Our target is a minimal CRISPR polymerase domain-containing protein from Gammaproteobacteria, possibly a single domain of it: MNTDLYVLGDADQIRDGIDKRLLQGKLEELTAFSSALTKAIASLLQSFEEEMGATVIMAGGDDVLLRVSYERYSLDTNLSLAEEFHRSTGCTISFGVAEKLSDAYINLRKAKAEKSCVCFGGVHI

And here is the 65-residue minibinder we start from: SDEERFEALYDLMSLMFTRYKSGKSFVRMTPEQLEELESLMERARSGEGDADSLDEEFEELIRSL

Backbone model:
């Protein structure tokens, strides 16, 4: 099967974390938080590449889009990486996974609305 | 529904456009590819035509990166 999956991830409530620290004048904490986010995104991408053979299509400060072959994609690994992101940043990250880009986006929105970590082909976890 | 898919396509394309245009992406688009993305975004916004065809054309652009 030569089907590729798109994995679209978006970290939850990042702006709230930044705004809270700015409003409280906690500039050292804001710098540490921003640094932790940058490192966590980089680590996440590296793990997707190393463990699942992912190709990074897009990575912004709090979002990622990857392409992974269906045969190499692991839901258990995706969930483990999301948990590691949460531990390292204090923020959750949600993923939408699908064969079509539009469905990956729809699945991401479903994951965020339902407070699940990953939505893949109508499966919510 | 076709409306839901057009909205999803527009939203995702807009996200990518912003990331690529700002230079905050690991993958850089050529000016030609960025123009193609803009054209796809206008089709998604208008909701005219076939949503499946638009989805396929967007995928082809992404694969060309």
């Amino acid at each position: 099967m030569n089907t590729d999956l798109y994995v679209l991830g978006d970290a939850d409530q990042i702006r709230d974390g930044i705004d809270k620290r700015l409003l409280q004048g906690k500039l050292e904490e804001l710098t540490a938080f921003s640094s932790a986010l940058t490192k966590a995104i980089a680590s996440l991408l590296q793990s997707f590449e190393e463990e699942m053979g992912a190709t990074v299509i897009m990575a912004g400060g709090d979002d990622v889009l990857l392409r992974v072959s269906y045969e190499r994609y692991s839901l258990d690994t995706n969930l483990s990486l999301a948990e590691e992101f949460h531990r390292s940043t204090g923020c959750t990250i949600s993923f939408g996974v699908a064969e079509k880009l539009s469905d990956a986006y729809i699945n991401l929105r479903k994951a965020k609305a339902e407070k699940s970590c990953v939505c893949f082909g109508g499966v919510h976890i | 529904s076709d409306e839901e898919r057009f909205e999803a396509l527009y939203d995702l394309m807009s996200l990518m456009f912003t990331r690529y245009k700002s230079g905050k992406s690991f993958v850089r688009m050529t000016p030609e590819q960025l123009e193609e993305l803009e054209s796809l975004m206008e089709r998604a916004r208008s909701g005219e035509g076939d949503a499946d065809s638009l989805d396929e054309e967007f995928e082809e652009l992404i694969r060309s990166l």

The site has two neighboring parts. The target's strands present Tyr6, Leu8, Ile57 and Met58, with acidic Asp62 and Asp63 close by, while a helical stretch presents Leu101, Ser102, Tyr105 and Ile106. The binder meets them with its first helix, the following loop and its third helix.

All the structures and binding effects we discuss are computed, and none is measured. Each variant is made from the best design so far, which we call the template.

## Variant 1: Glu4Met and Asp11Gly

With Glu4Met and Asp11Gly in place, the binder is predicted to bind better. Both sit in the first helix. Position 4 eases away from target Ile106, and glycine gives up the aspartate's hydrogen bond and packing with target Tyr105. These losses don't explain a gain, though shedding two negative charges might help. Both mutations enter the template.

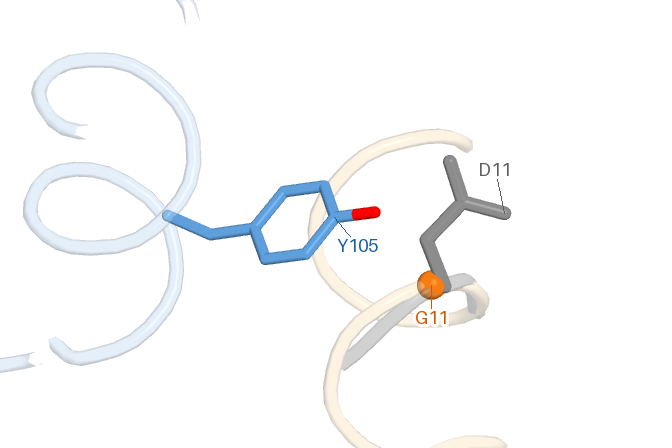
Asp11Gly beside target Tyr105, with the old side chain in gray, the new in orange and the target in blue. Each close-up shows one of several predicted models, with close polar atoms joined by dashes; the text goes by what most predictions agree on, which may be fewer bonds.

## Variant 2: Ala8Lys and Leu65Tyr

With Ala8Lys and Leu65Tyr, the modelled binder holds the target far less firmly. Binder Ala8 nestles against target Ser102, Tyr105 and Ile106, whereas the binder's terminal Leu65 only grazes target Ile57. The variant cannot be placed reliably. A long, charged lysine may not fit where alanine does, but either mutation could be responsible.

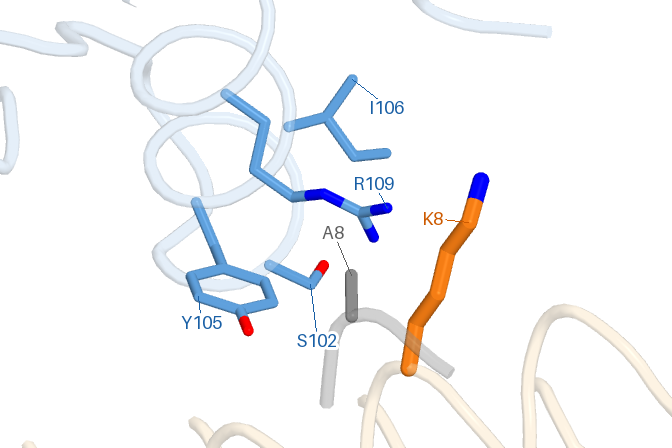
Ala8Lys with target Ser102, Tyr105, Ile106 and Arg109.

## Variant 3: Ile62Asp and Arg63Tyr

Ile62Asp and Arg63Tyr are expected to leave the binder binding much less tightly. On the third helix, Asp62 loses isoleucine's contact with target Leu101, but hydrogen-bonds to target Tyr6 and pairs with target Arg67. Binder Tyr63 replaces a salt bridge to target Asp4 with a hydrogen bond. Perhaps the new polar contacts cannot repay the lost hydrophobic packing and charge pair.

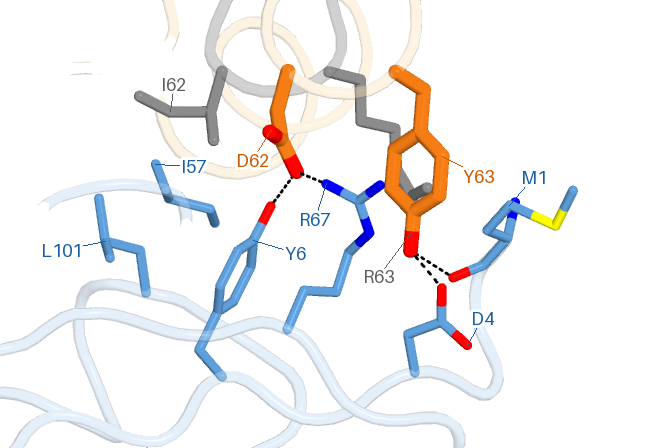
Ile62Asp and Arg63Tyr among target Asp4, Tyr6, Ile57, Arg67 and Leu101.

## Variant 4: Val27Tyr and Glu59Leu

The form carrying Val27Tyr and Glu59Leu performs far worse than the template in the prediction. In the binder's loop, position 27 switches from target Ile57 to Met58. Binder Leu59 lies against target Tyr6 and Leu101, without glutamate's hydrogen bond to Tyr6, and binder Arg63 loses its salt bridge. The bulky tyrosine may disturb the loop, though we cannot separate the two mutations.

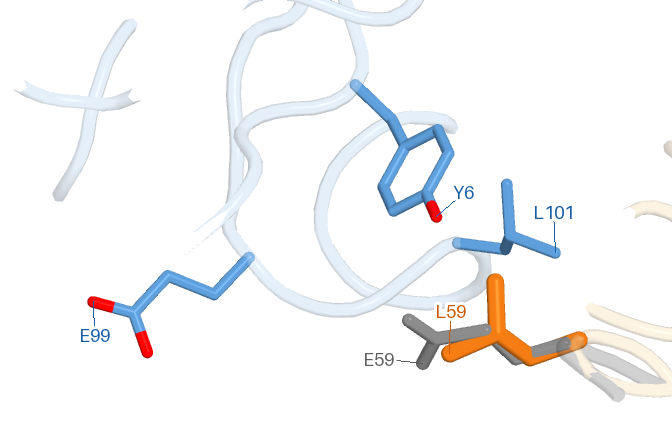
Glu59Leu with target Tyr6, Glu99 and Leu101.

## Variant 5: Leu12Glu

Leu12Glu renders the modelled binder far less sticky. From the middle of the first helix, leucine reaches target Leu8, Leu101 and Tyr105, spanning both parts of the site. With glutamate, no dependable arrangement emerges. This mutation comes alone, and the likely lesson is that burying a charge in this hydrophobic patch costs too much.

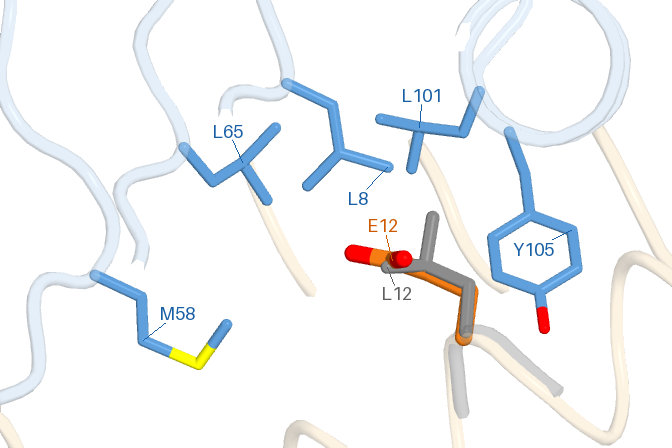
Leu12Glu facing target Leu8, Met58, Leu65, Leu101 and Tyr105.

## Variant 6: Tyr20Trp and Phe58Ser

Once Tyr20Trp and Phe58Ser are in place, predicted binding is much worse. Binder Tyr20 hydrogen-bonds to the backbone of target Ile57, while tryptophan finds no lasting contact. Binder Phe58 covers target Leu101, which the small, polar serine hardly reaches. Two helices each give something up, and either loss could matter.

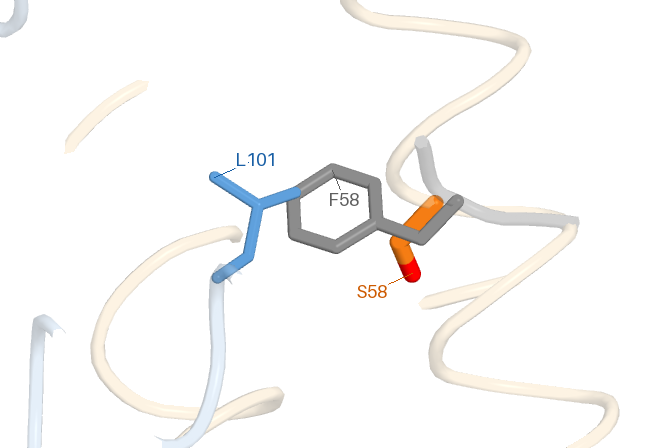
Phe58Ser next to target Leu101.

## Variant 7: Leu9Glu

With Leu9Glu, the binder is predicted to hold on far less firmly. Glutamate still rests against target Ser102, as leucine does, but binder Arg5 and Asp55 both lose their hydrogen bonds to that serine. New contacts from the third helix do not compensate. The added charge plausibly upsets this small polar network.

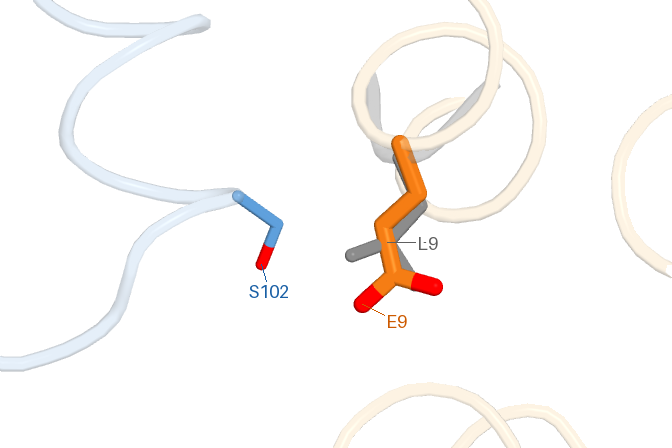
Leu9Glu next to target Ser102.

## Variant 8: Leu15Gln and Met16Gln

Leu15Gln and Met16Gln leave the computed binding much looser. Both original side chains lean from the first helix onto target Met58, and with two glutamines the binder's position becomes uncertain. Glutamine is similar in size but polar, so we can infer that Met58 favors hydrophobic cover from at least one of them.

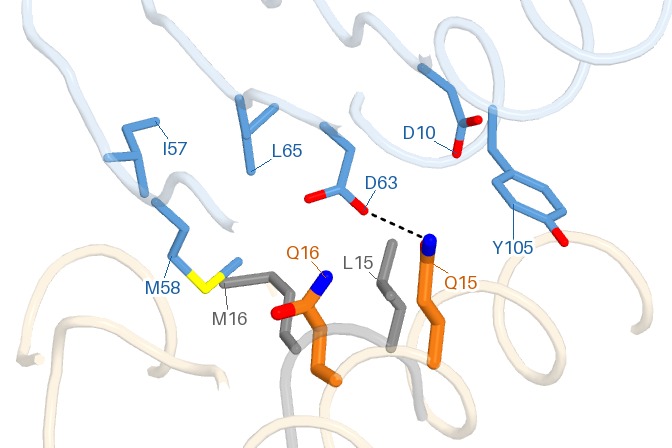
Leu15Gln and Met16Gln with target Ile57, Met58, Asp63 and Leu65.

## Variant 9: Ala8Ser

Against the target, the Ala8Ser form is predicted to perform far worse than the template. Serine keeps alanine's contacts with target Tyr105 and Ile106 but not Ser102, which also loses its hydrogen bond from binder Arg5. Just one hydroxyl is added, suggesting a snug spot with little tolerance for bulk or polarity.

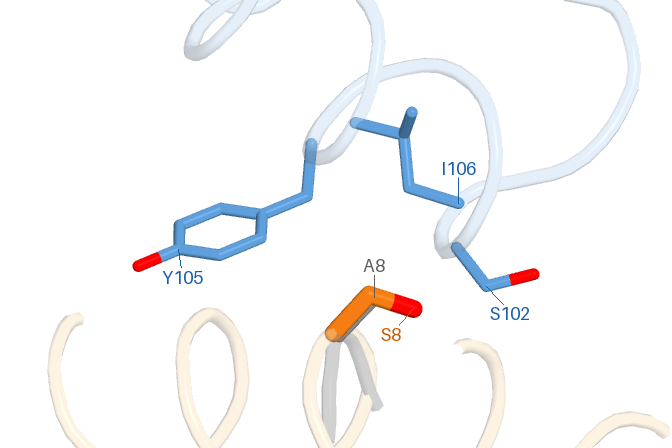
Ala8Ser against target Ser102, Tyr105 and Ile106.

## Variant 10: Lys24Arg

Lys24Arg makes the modelled binder about as sticky as before. This loop lysine only brushes target Ala59, and arginine brushes Ala59 and Gly60, while binder Met4 settles against target Ile106. Keeping the charge at such a peripheral position seems to change little. The template retains lysine.

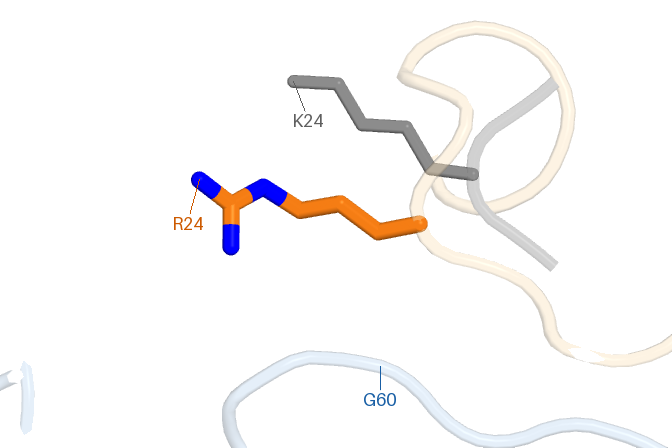
Lys24Arg near target Gly60.

## Variant 11: Leu9Met

With Leu9Met in place, the binder is expected to bind worse. Methionine makes only glancing contact with target Ser102, the hydrogen bonds from binder Arg5 and Asp55 disappear again, and binder Ala8 leaves target Tyr105. The penalty is milder than with glutamate, but leucine's branched shape appears to matter along with its hydrophobicity.

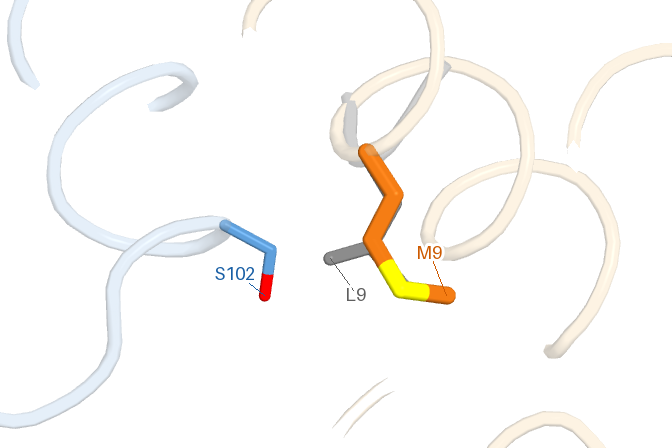
Leu9Met beside target Ser102.

## Variant 12: Ala8Lys and Leu12Arg

With Ala8Lys and Leu12Arg, the predicted hold is far weaker. Together, the original residues cover target Leu8, Leu101, Ser102, Tyr105 and Ile106, and their replacements yield no trustworthy complex. Positive charge looks no more welcome on this face than negative charge, although arginine's own effect is not isolated.

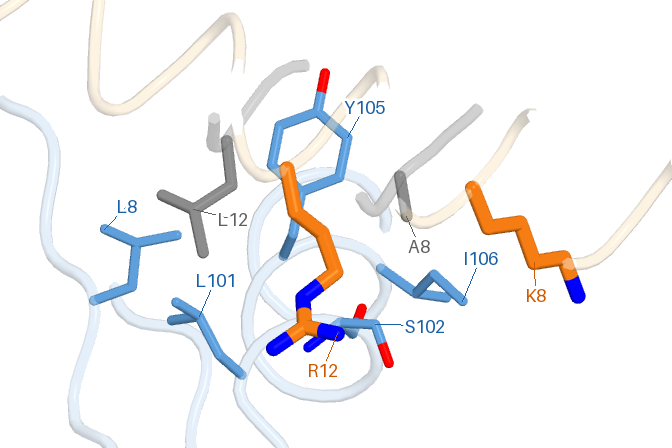
Ala8Lys and Leu12Arg with target Leu8, Leu101, Ser102, Tyr105 and Ile106.

## Variant 13: Asp55Glu and Ile62Leu

Asp55Glu and Ile62Leu are predicted to leave the binder binding about as tightly. Binder Glu55 keeps the hydrogen bond to target Ser102 and adds bonds to the backbone there and at Leu101. Binder Leu62 preserves isoleucine's contacts with target Ile57 and Leu101. Meanwhile, binder Arg5, Glu59 and Arg63 lose polar contacts, perhaps cancelling the gains. Neither mutation is kept.

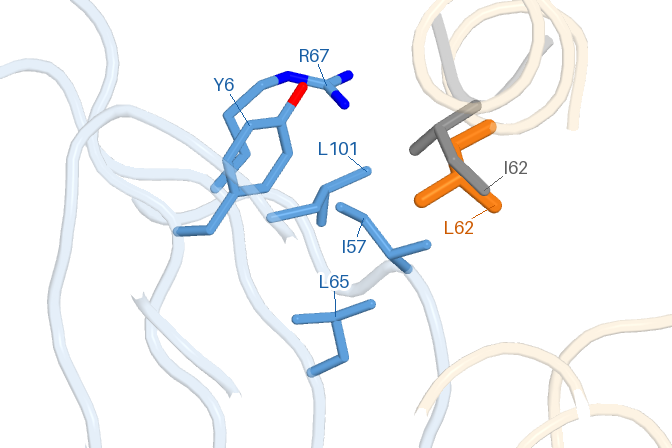
Ile62Leu among target Tyr6, Ile57, Leu65, Arg67 and Leu101.

## Variant 14: Leu12Tyr and Leu65Ala

The form with Leu12Tyr and Leu65Ala falls far below the template in computed binding. We have no reliable picture of its contacts. Since binder Leu65 scarcely meets target Ile57, suspicion falls on position 12, where tyrosine may be too large for the space between target Leu8, Leu101 and Tyr105.

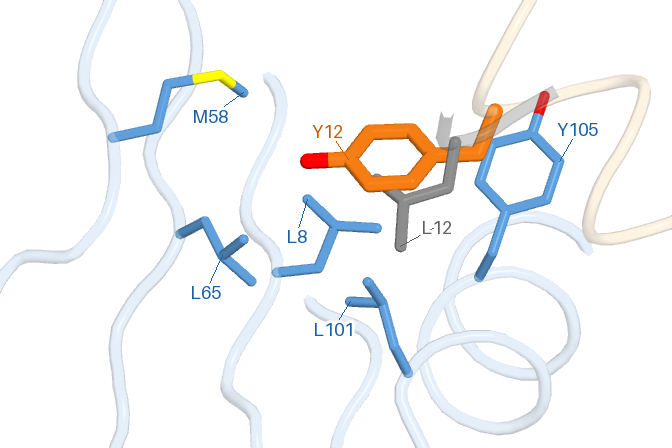
Leu12Tyr facing target Leu8, Met58, Leu65, Leu101 and Tyr105.

## Variant 15: Gly47Gln and Glu59Ala

Gly47Gln and Glu59Ala render the binder stickier in the prediction. Loop position 47 makes no stable target contact either way, and binder Ala59 surrenders glutamate's hydrogen bond to target Tyr6. Elsewhere, binder Leu15 reaches target Asp63, binder Asp55 bonds to the backbone of target Ser102, and binder Arg63 loses both its attraction to target Asp4 and its repulsion from Arg67. The binder may be seating itself better, through either mutation. Both join the template.

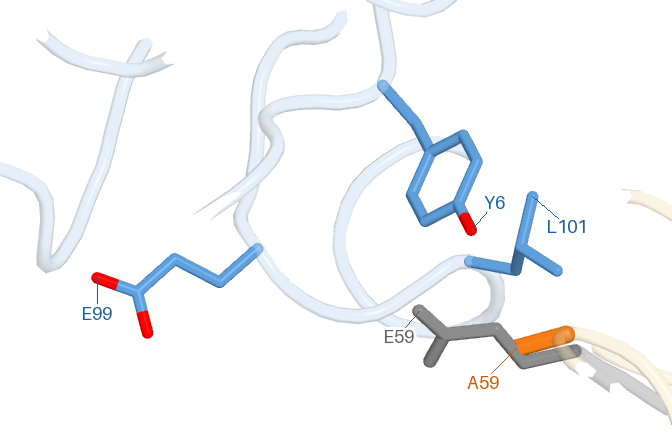
Glu59Ala with target Tyr6, Glu99 and Leu101.

## Variant 16: Leu12Tyr and Ala59His

With Leu12Tyr and Ala59His in place, expected binding is far worse. Binder Ala59 only skims target Tyr6 and Leu101, while Leu12 fills the central hydrophobic patch. As with the earlier tyrosine at position 12, no convincing complex forms. That repetition points to crowding, though each case includes a second mutation.

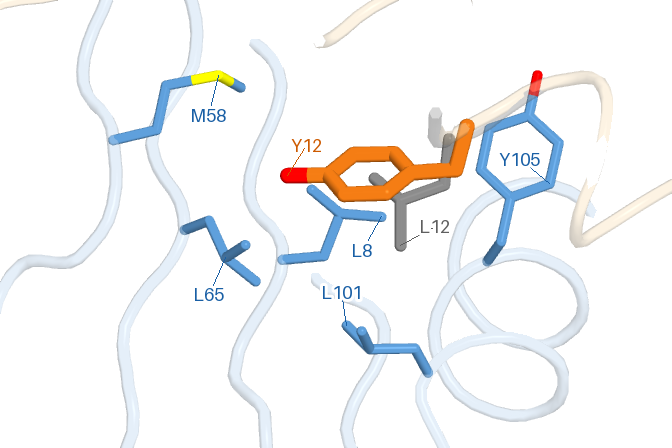
Leu12Tyr amid target Leu8, Met58, Leu65, Leu101 and Tyr105.

## Variant 17: Asp55Trp and Arg63Gly

With Asp55Trp and Arg63Gly, the modelled binder holds much less firmly, and its placement is unresolved. Tryptophan cannot reproduce the aspartate's hydrogen bonds to target Ser102. Binder Arg63 by now only grazes target Tyr6 and Arg67, but a flexible glycine could fray the third helix, so both may contribute.

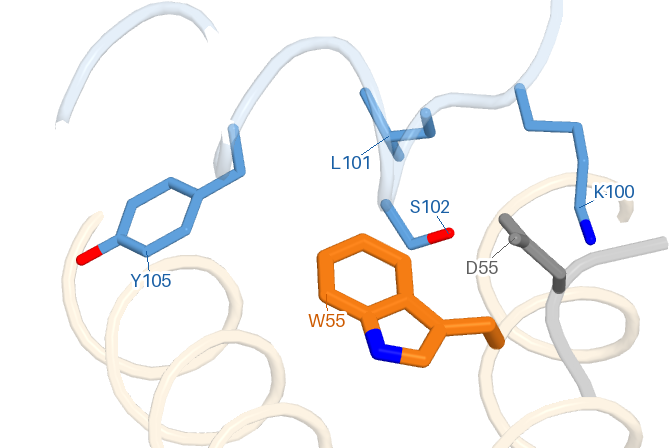
Asp55Trp near target Lys100, Leu101, Ser102 and Tyr105.

## Variant 18: Leu12Ile and Leu15Phe

Leu12Ile and Leu15Phe are expected to leave the binder binding less tightly. Isoleucine keeps target Leu101 and Tyr105 but loses Leu8, which phenylalanine picks up alongside Met58 and Asp63. Other binder residues gain contacts on the target's strands and lose them at Ser102 and Tyr105. Even hydrophobic replacements, it seems, can unbalance the fit.

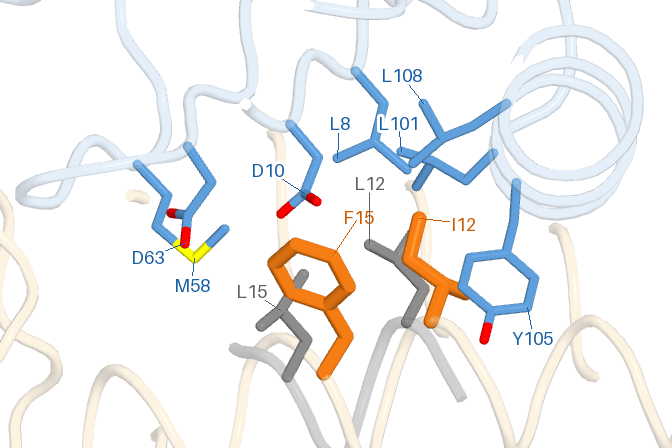
Leu12Ile and Leu15Phe with target Leu8, Met58, Asp63, Leu101 and Tyr105.

## Variant 19: Phe26Asn

Against the target, the Phe26Asn form is predicted to outperform the template. In the template's loop, phenylalanine only brushes target Ala59. Asparagine hydrogen-bonds to the backbone of target Ile57 and Ala59, lies against Met58, and pairs its own backbone with Ala59. Binder Arg19 trades its salt bridge to target Asp62 for contact with Gly61. A small amide apparently suits this exposed backbone, and the mutation is kept.

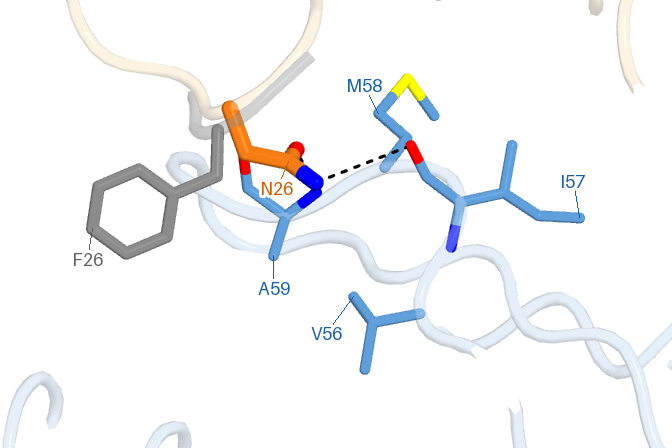
Phe26Asn along target Val56, Ile57, Met58 and Ala59.

## What this target wants

The best design overall carries Glu4Met, Asp11Gly, Phe26Asn, Gly47Gln and Glu59Ala: SDEMRFEALYGLMSLMFTRYKSGKSNVRMTPEQLEELESLMERARSQEGDADSLDEEFAELIRSL

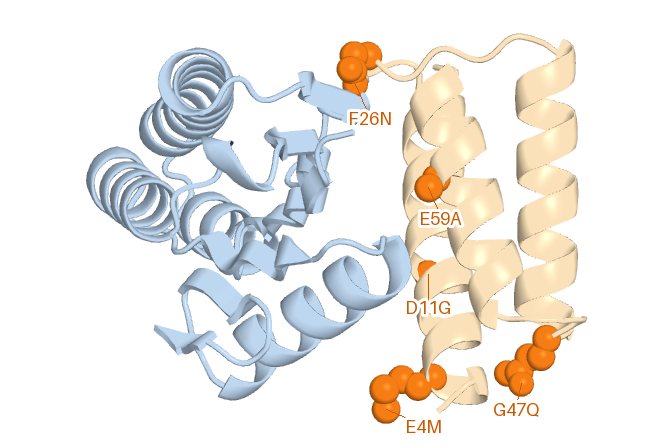
The whole final complex, with the target in pale blue, the binder in pale orange and side chains changed from the start as orange spheres.

This design is predicted to bind far better than the starting one, and its interface is modelled with confidence.

The predictions favor a closely fitted, nonpolar face on the binder's first helix. That means a small Ala8 against the target's helix, Leu9 beside target Ser102, and Leu12 between target Leu8, Leu101 and Tyr105. Binder Leu15 and Met16 cover target Met58. On the third helix, Phe58 meets target Leu101 and Ile62 meets target Ile57, though these positions are only changed in pairs with others.

Around that core, the predictions favor well-placed hydrogen bonds: an asparagine at binder position 26 for the backbone of target Ile57 and Ala59, and an acidic residue at position 55 for target Ser102. Salt bridges from binder Arg19 to target Asp63, and from binder Asp52 to target Lys100, complete the modelled interface. The acidic side chains at binder positions 4, 11 and 59 appear dispensable.

What the predictions disfavor is charge, polarity or extra bulk in the core, where even serine for Ala8 or methionine for Leu9 carries a cost.